# Nanobody replacements against a Sphingomonas DUF3617 domain-containing protein

Target sequence: MMMRRCAAAAALCLSLAACGSKPTVDETNASVEDVSQAVREASGEEGLLRPGKWQSSVTIEKMSVPGMPPEAAERMQSAMQQPRTAEACLTEEQAKEPGANFFAGNDNCRYDHFRMKGGKIDAQMRCASGAATQVMKMAGTYSSTSYDMRMESDTTGGEAGQAMTMTMRVESRRTGDCDEKAS

Starting nanobody, numbered sequentially along the chain: QVQLQESGGGLVQPGGSLRLSCSASGSSGIILRMGWYRQALGKQRELVANIYMNGYAKYIDSVKGRFTISRDNAKNMVYLQMNSLKPEDTAVYFCNAGFLGAGIFGANGDYWGQGTQVTVSS

Predicted structure:
Amino acid sequence: MMMRRCAAAAALCLSLAACGSKPTVDETNASVEDVSQAVREASGEEGLLRPGKWQSSVTIEKMSVPGMPPEAAERMQSAMQQPRTAEACLTEEQAKEPGANFFAGNDNCRYDHFRMKGGKIDAQMRCASGAATQVMKMAGTYSSTSYDMRMESDTTGGEAGQAMTMTMRVESRRTGDCDEKAS
Amino acid sequence: QVQLQESGGGLVQPGGSLRLSCSASGSSGIILRMGWYRQALGKQRELVANIYMNGYAKYIDSVKGRFTISRDNAKNMVYLQMNSLKPEDTAVYFCNAGFLGAGIFGANGDYWGQGTQVTVSS
Repeated sequence: MMMRRCAAAAALCLSLAACGSKPTVDETNASVEDVSQAVREASGEEGLLRPGKWQSSVTIEKMSVPGMPPEAAERMQSAMQQPRTAEACLTEEQAKEPGANFFAGNDNCRYDHFRMKGGKIDAQMRCASGAATQVMKMAGTYSSTSYDMRMESDTTGGEAGQAMTMTMRVESRRTGDCDEKAS
Repeated sequence: QVQLQESGGGLVQPGGSLRLSCSASGSSGIILRMGWYRQALGKQRELVANIYMNGYAKYIDSVKGRFTISRDNAKNMVYLQMNSLKPEDTAVYFCNAGFLGAGIFGANGDYWGQGTQVTVSS
């Protein structure tokens, strides 16, 4: 009697350990489409983020524009200290396309790596934009109702005025159902 | 999908004025920088003016004192007021914007409009 319960409990423990696992993705030197497909396959029909009303807070931690005079750079740095907020509705259709939602890119972009495991994301992507090269890094955590990402962007080359570096932190959370008039 | 749409180009006599507008749509992200670039026939595209999120504006020397860039954050608009226009200002004018977006709430990176023609001739 008791030994049958112990064996069933052990099997249930193994099943529970597999239950609730977050998707695992590990891509290198991959196109944006390949990463998107890998994320879709790993996340299945469940998706990564729960549909609903989401609120984001964005903090720019550092921004540098080459050739900016020191006095203007000081005023720029002072202006960056306040968080910016946004709110949007994530529809069920959008929630089923998780790859595009985290780090949108195009045919001119390619991931050096994209790693997703245990609710953590670590990625680096390179994009050509005319004569400019943009390198973007993203690292952070997510759940079905929140995410917290640190992003770095370094644009070099290209046309005058395009070059800059920036570091930002994005904190987002689901706050409820979408409004009837969300647009 | 972020879309930038220019308007306000056209044909004008030397010494005249035009006001270019650029609207940004399709993103809930933050606009870090907006600007205007121009490309004359047979030449490389060049910066005209940028405006950053703190209101700092930068102009190339040839337009200082004649052109004024401004932005309306509530409407996601940038404007280029062009006064005392010269034949040398003839070009296609492109809107460019750098967005700071995050995951599900918009795009991140630089975007370009399709351009609007400005022609200054008698």

All structures and outcomes here are computed predictions, not laboratory measurements.

## L100->W

Binder L100, in CDR3, rests against target M168. With tryptophan there, the design scores below the parent sequence (the best design so far), which is kept. W100 retains that contact and adds target S153 and M166, so the contacts alone do not explain the drop.

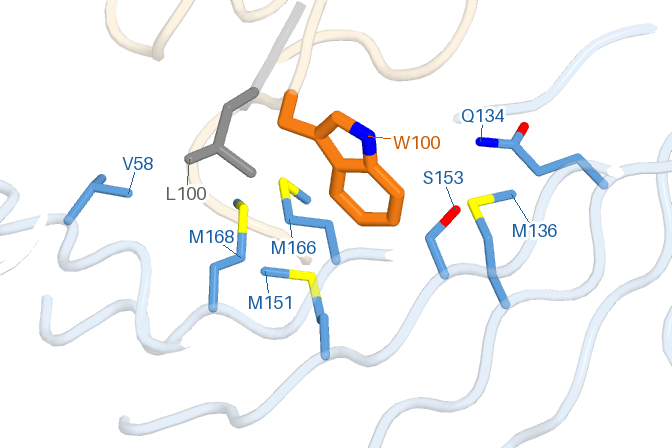
L100->W near target S153, M166 and M168, with the old side chain gray, the new one orange and target residues blue. In every panel, a dashed line is a polar contact in that particular model; only those that persist from model to model count as bonds in the text.

## I104->P and F105->Y

In CDR3, I104 touches target W54 and L90 and hydrogen-bonds through its backbone to Y147, while binder F105 lies on target S56 and A88. Predicted binding is essentially unchanged, and the parent sequence stays. P104 meets target L49, W54 and Y147, and Y105 moves to target L90, Q94 and P98. These contacts may offset the loss of binder R45's salt bridge to target E159.

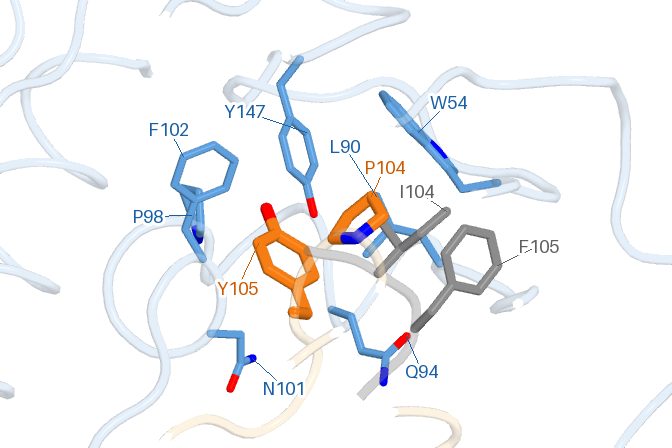
I104->P and F105->Y near target W54, L90 and Y147, with the old binder laid onto the new pose.

## L32->F and F105->V

This step replaces CDR1 residue L32, which contacts target M166, and F105, which contacts target S56 and A88. The pair is predicted to be tolerated, without a gain, and is not retained. F32 adds target M164 while the smaller V105 keeps only target S56, so the effects may cancel.

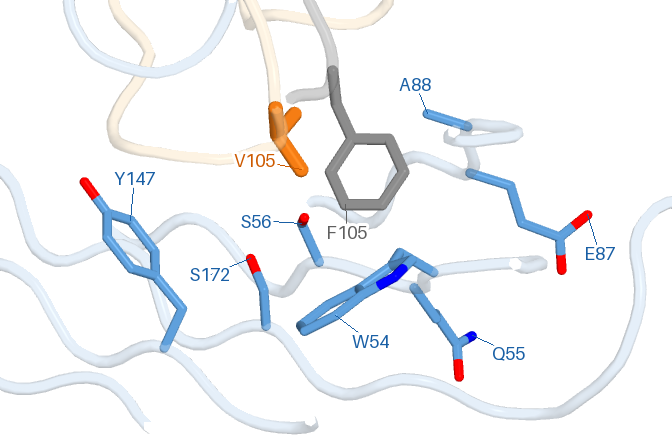
F105->V near target W54, S56 and A88.

## Y52->Q

The ring of Y52, in CDR2, sits against target V65 and M164. Glutamine is computed to be unfavorable and is dropped. The variant has no reliable modelled pose, but a flexible polar side chain is plausibly a poor substitute for a ring on this hydrophobic patch.

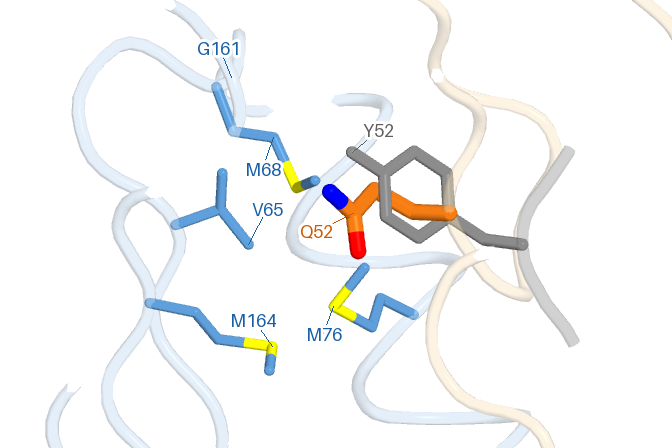
Y52->Q near target V65, M68 and M164.

## I30->L and G103->A

I30 in CDR1 grazes target V58 and R84, and G103 in CDR3 grazes target N101, F102 and Y147. Predicted binding is reduced, so neither replacement is kept. The binder cannot be placed with confidence, leaving the cause open.

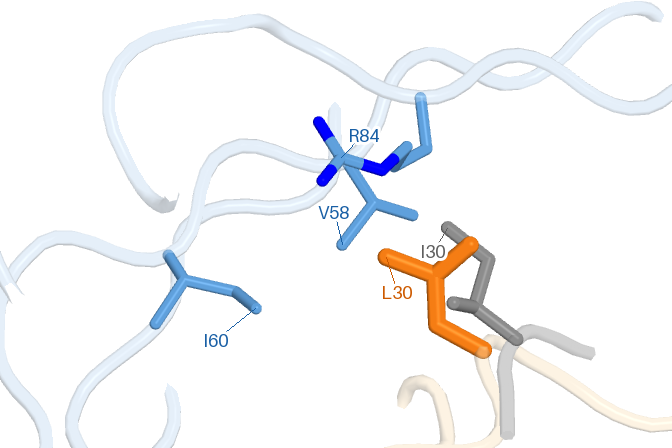
I30->L near target V58, I60 and R84, with the variant laid onto the earlier pose.

## F105->V and D110->R

In CDR3, F105 covers target S56 and A88, while D110 only brushes target Q162. The variant scores far below the parent sequence and is discarded. No dependable pose emerges. Since V105 is tolerated alongside F32, the charge reversal is a reasonable suspect, though it is not tested alone.

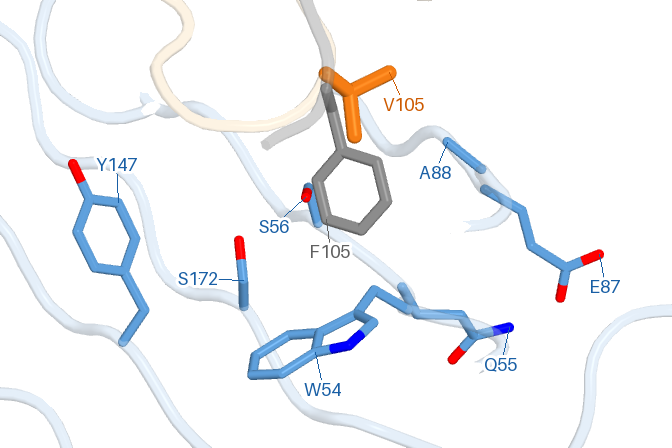
F105->V beside target S56, A88 and Y147.

## G98->F

G98 in CDR3 has no side chain and no steady contact with the target. Phenylalanine is predicted to be advantageous and enters the parent sequence. Its ring lies on target M164 and M166, and binder L32 gains target M63. Flexible methionine side chains fit well around aromatic rings, so F98 probably fills an empty hydrophobic space.

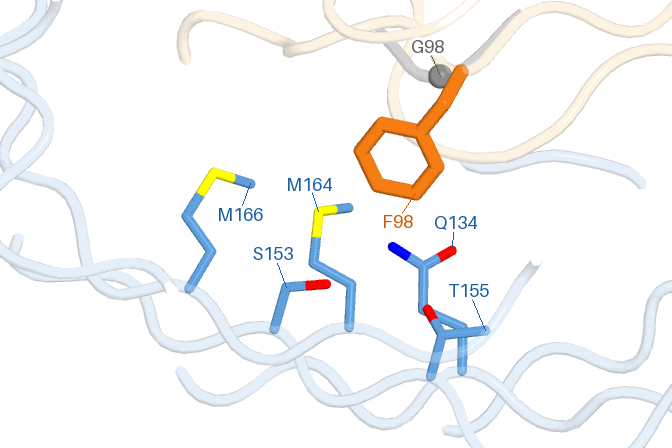
G98->F near target M164 and M166.

## A107->L and Y111->Q

Within CDR3, A107 makes no lasting contact, and Y111 lightly touches target A104, G105 and N106. The design scores about level with the parent sequence, which stands. L107 reaches target F103 and A104, but binder I104 and F105 lose target L49 and W54 respectively, perhaps trading one patch for another.

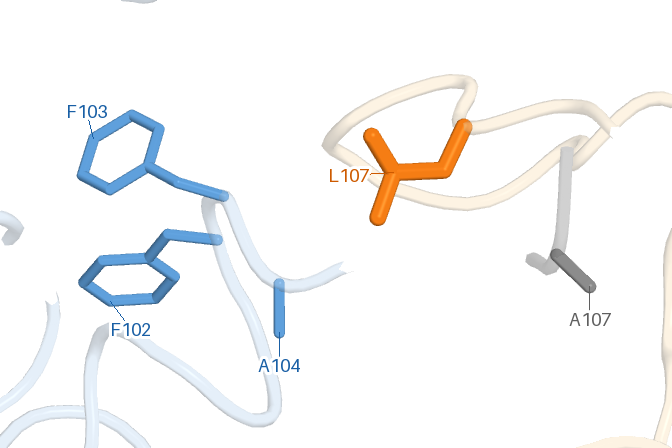
A107->L near target F102, F103 and A104, with the old binder laid onto the new pose.

## A107->Y and D110->N

Binder A107 still lacks a steady partner, while D110 now hydrogen-bonds to target Q162. Predicted binding is improved, and both replacements carry forward. In a shifted pose, Y107 rests on target A104, N110 hydrogen-bonds to target S129 and Q162, and binder N96 also bonds to that glutamine. A neutral amide both donates and accepts hydrogen bonds, which may suit this polar spot, although the two contributions cannot be separated.

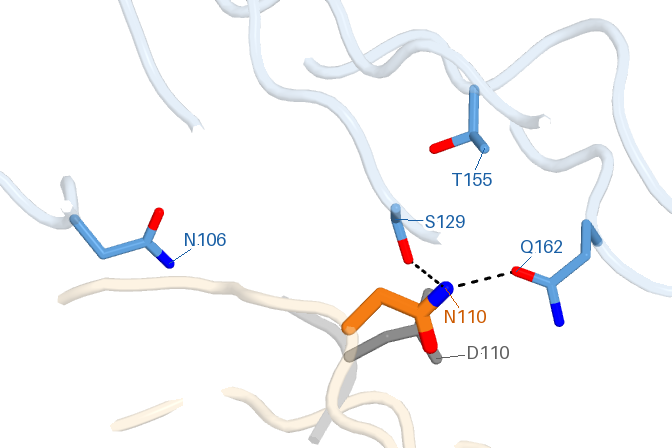
D110->N near target S129 and Q162.

## Y52->L

Binder Y52 now contacts target V65, M68 and M76. Leucine is predicted to be strongly damaging and is rejected. L52 keeps only target M76, the pose moves, and framework Y37 loses target E159 and A160. Hydrophobicity alone seems insufficient without the ring's reach.

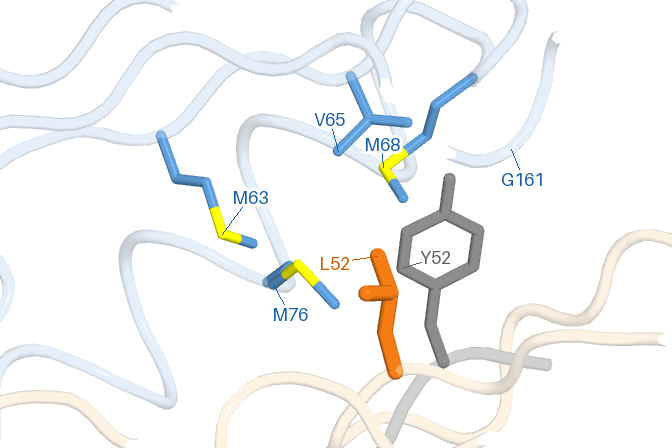
Y52->L near target V65, M68 and M76.

## N54->M and F105->L

N54 in CDR2 touches target M76 and hydrogen-bonds to the backbone of A72; binder F105 lies among target L49, F102 and Y147. Predicted binding is about the same, and the pair is not adopted. M54 exchanges the hydrogen bond for packing on target A72, and L105 keeps target F102 and Y147, apparently preserving enough nonpolar contact.

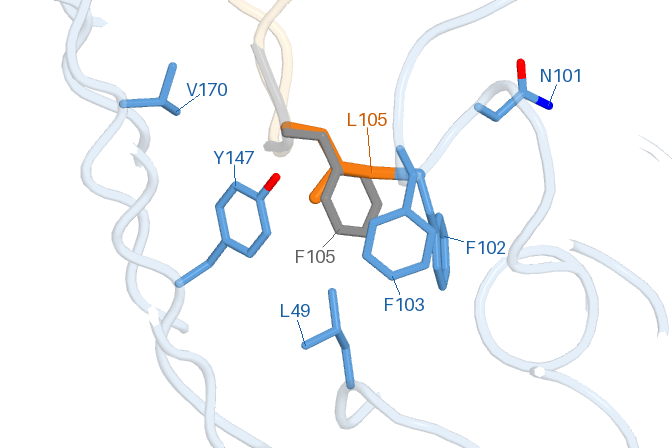
F105->L near target L49, F102 and Y147.

## S28->V and N54->G

S28 in CDR1 has no stable contact, and N54 engages target helix residues A72 and M76. This step scores above the parent sequence, and both replacements are kept. V28 makes no steady contact either, and G54 only skims target R75, M76 and A79, while binder I104 gains target S56. Glycine might ease the fit against the helix, but the contacts offer no clear explanation.

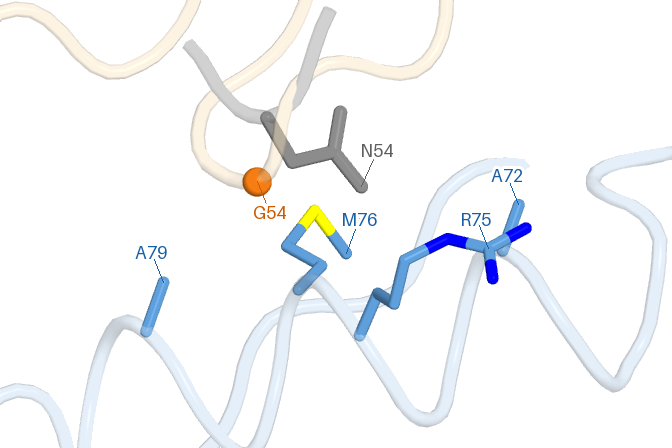
N54->G near target A72, R75, M76 and A79.

## I104->W and N110->L

Binder I104 touches target W54 and S56, with a backbone hydrogen bond to S172; binder N110 bonds to target S129 and Q162. The pair is computed to be highly unfavorable and is dropped. W104 spreads widely, including over target W54, L90 and F102, but L110 cannot form side-chain hydrogen bonds, and binder Y37 also loses target Q162. Damage to this polar network may outweigh the added packing.

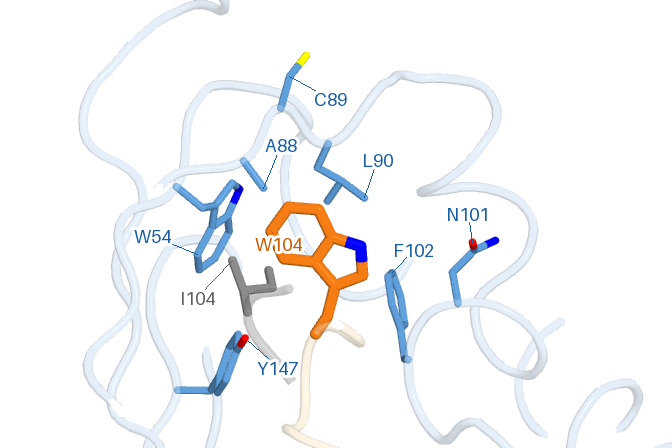
I104->W near target W54, L90, F102 and Y147.

## Y56->G and I104->L

Y56 in CDR2 covers target M68, P69 and A72, and I104 sits on target W54 and S56. Predicted binding is reduced, leaving the parent sequence in place. G56 scarcely reaches the target, and L104 keeps only target W54. Either loss of packing could be responsible.

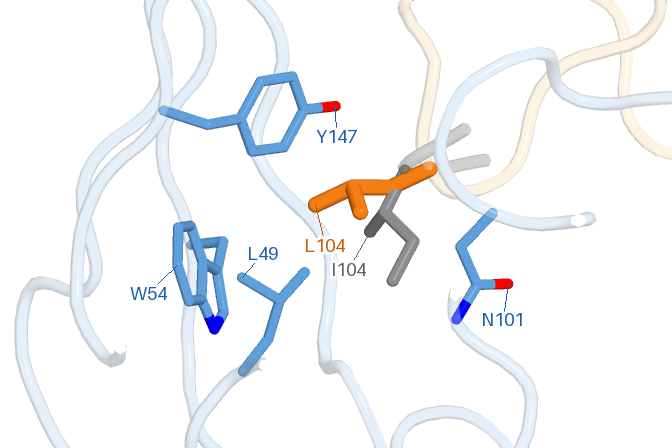
I104->L near target L49, W54 and Y147, with the old binder laid onto the new pose.

## N96->R

N96, at the base of CDR3, hydrogen-bonds to target Q162. The arginine variant scores far below the parent sequence and is set aside. R96 bonds to target S129 instead, binder Y37 loses contacts with target A160 and Q162, and R45 loses its salt bridge to target E159. The long, charged side chain probably disturbs the fit of this target loop against the framework.

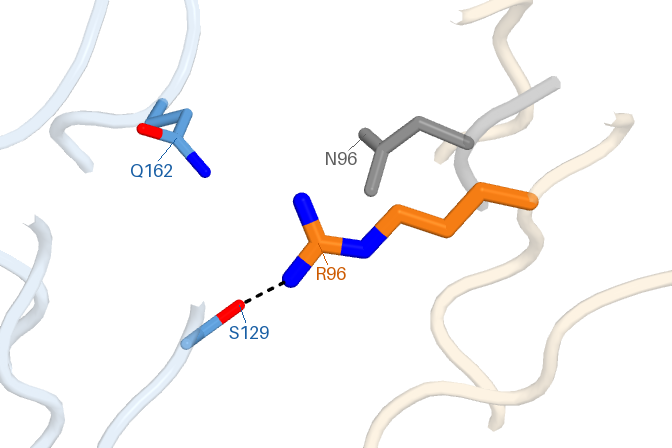
N96->R near target S129 and Q162.

## Y52->S and A102->Y

Binder Y52 lies against target V65 and M68, while A102 in CDR3 just reaches target A86. Together the replacements are predicted to be severely damaging, and neither is kept. Y102 gains target S56, V58 and A86, but S52 makes little contact, and the shifted pose loses bonds to target E159, A160 and Q162. Losing the ring at 52 is a likely cause, given the single replacements there.

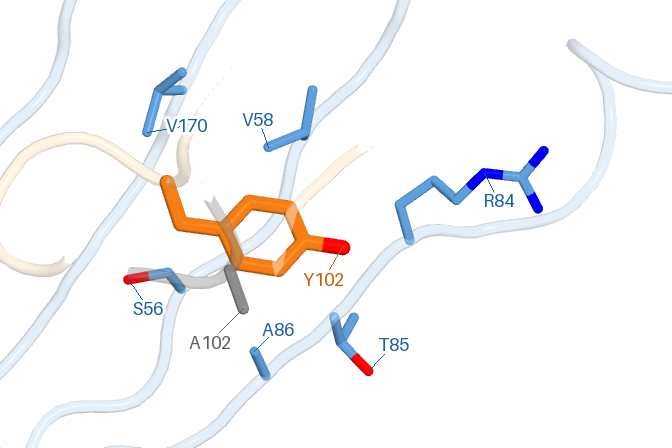
A102->Y near target S56, V58 and A86, with the old binder laid onto the new pose.

## L32->R and F105->H

Binder L32 contacts target M63 and M166, and F105 nestles among target L49, L90, F102 and Y147. Predicted binding is sharply reduced, so the parent sequence remains. The pose changes, with R32 keeping only target M166 and H105 leaving its pocket to hydrogen-bond to target S56. Both put polar groups at hydrophobic sites, which probably explains the cost.

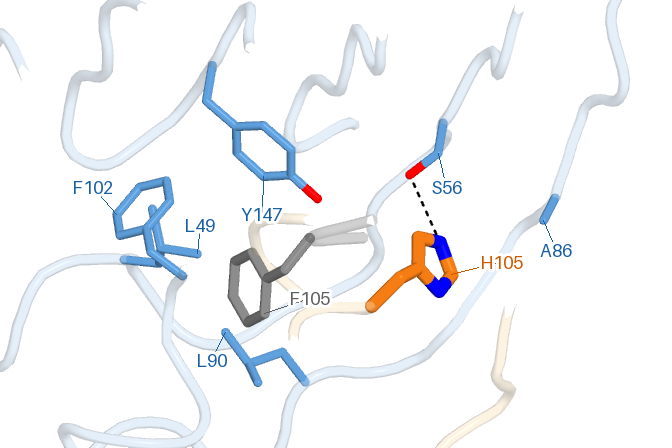
F105->H near target L49, S56, F102 and Y147.

## L32->R and N108->I

This step replaces L32, lying on target M63 and M166, and CDR3 residue N108, which hydrogen-bonds to target Q134. The result is computed to be very unfavorable and is not carried forward. R32 adds target I60 and M80, and I108 trades the hydrogen bond for contact with target M168. A charge among nonpolar side chains, the lost bond, or both may be to blame.

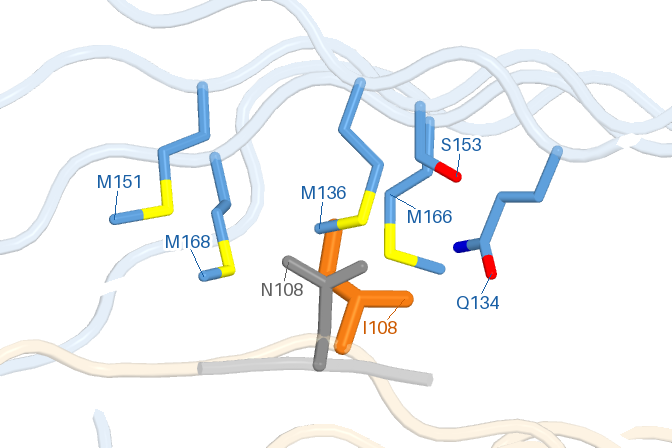
N108->I near target Q134, M136 and M168.

## The design with S28->V, N54->G, G98->F, A107->Y and D110->N

The best design scores far above the starting nanobody, and its interface is predicted with confidence.

Final sequence: QVQLQESGGGLVQPGGSLRLSCSASGSVGIILRMGWYRQALGKQRELVANIYMGGYAKYIDSVKGRFTISRDNAKNMVYLQMNSLKPEDTAVYFCNAFFLGAGIFGYNGNYWGQGTQVTVSS

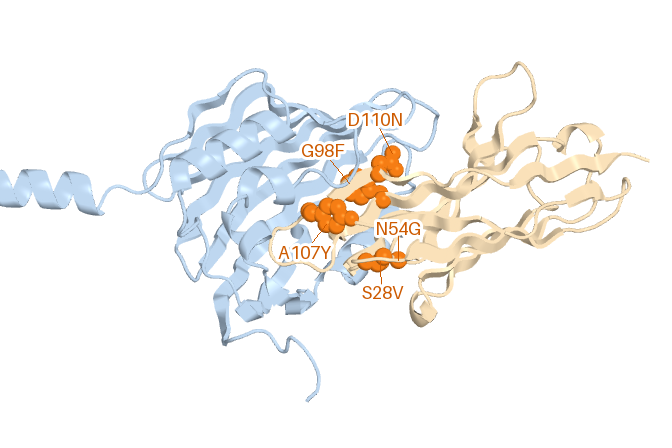
The final complex, with the target pale blue, the binder pale orange and side chains that differ from the start as orange spheres.

## What the predictions favor

The predictions favor nonpolar side chains on the target's methionine-rich surface: binder F98 on target M164 and M166, L32 on target M63 and M166, and L100 on target I60 and M168. F98 is the only gain traced to a single replacement. In CDR2 they favor tyrosine at 52, where every variant tried scores lower, and probably at 56. Binder I104 and F105 cover the patch around target W54 and Y147, with some latitude for other hydrophobic residues.

Near target S129 and the E159–Q162 loop, they favor compact amides at binder 96 and 110, supported by framework Y37 and R45. Binder V28, G54, Y107 and N110 have support only as members of pairs.

The models disfavor removing the ring at binder 52, enlarging 100 to tryptophan and placing arginine at 96. Paired steps also caution against arginine at 32 or 110 and nonpolar replacements for N108 or N110. Extra packing tends not to improve predicted binding when existing hydrogen bonds are lost along with it.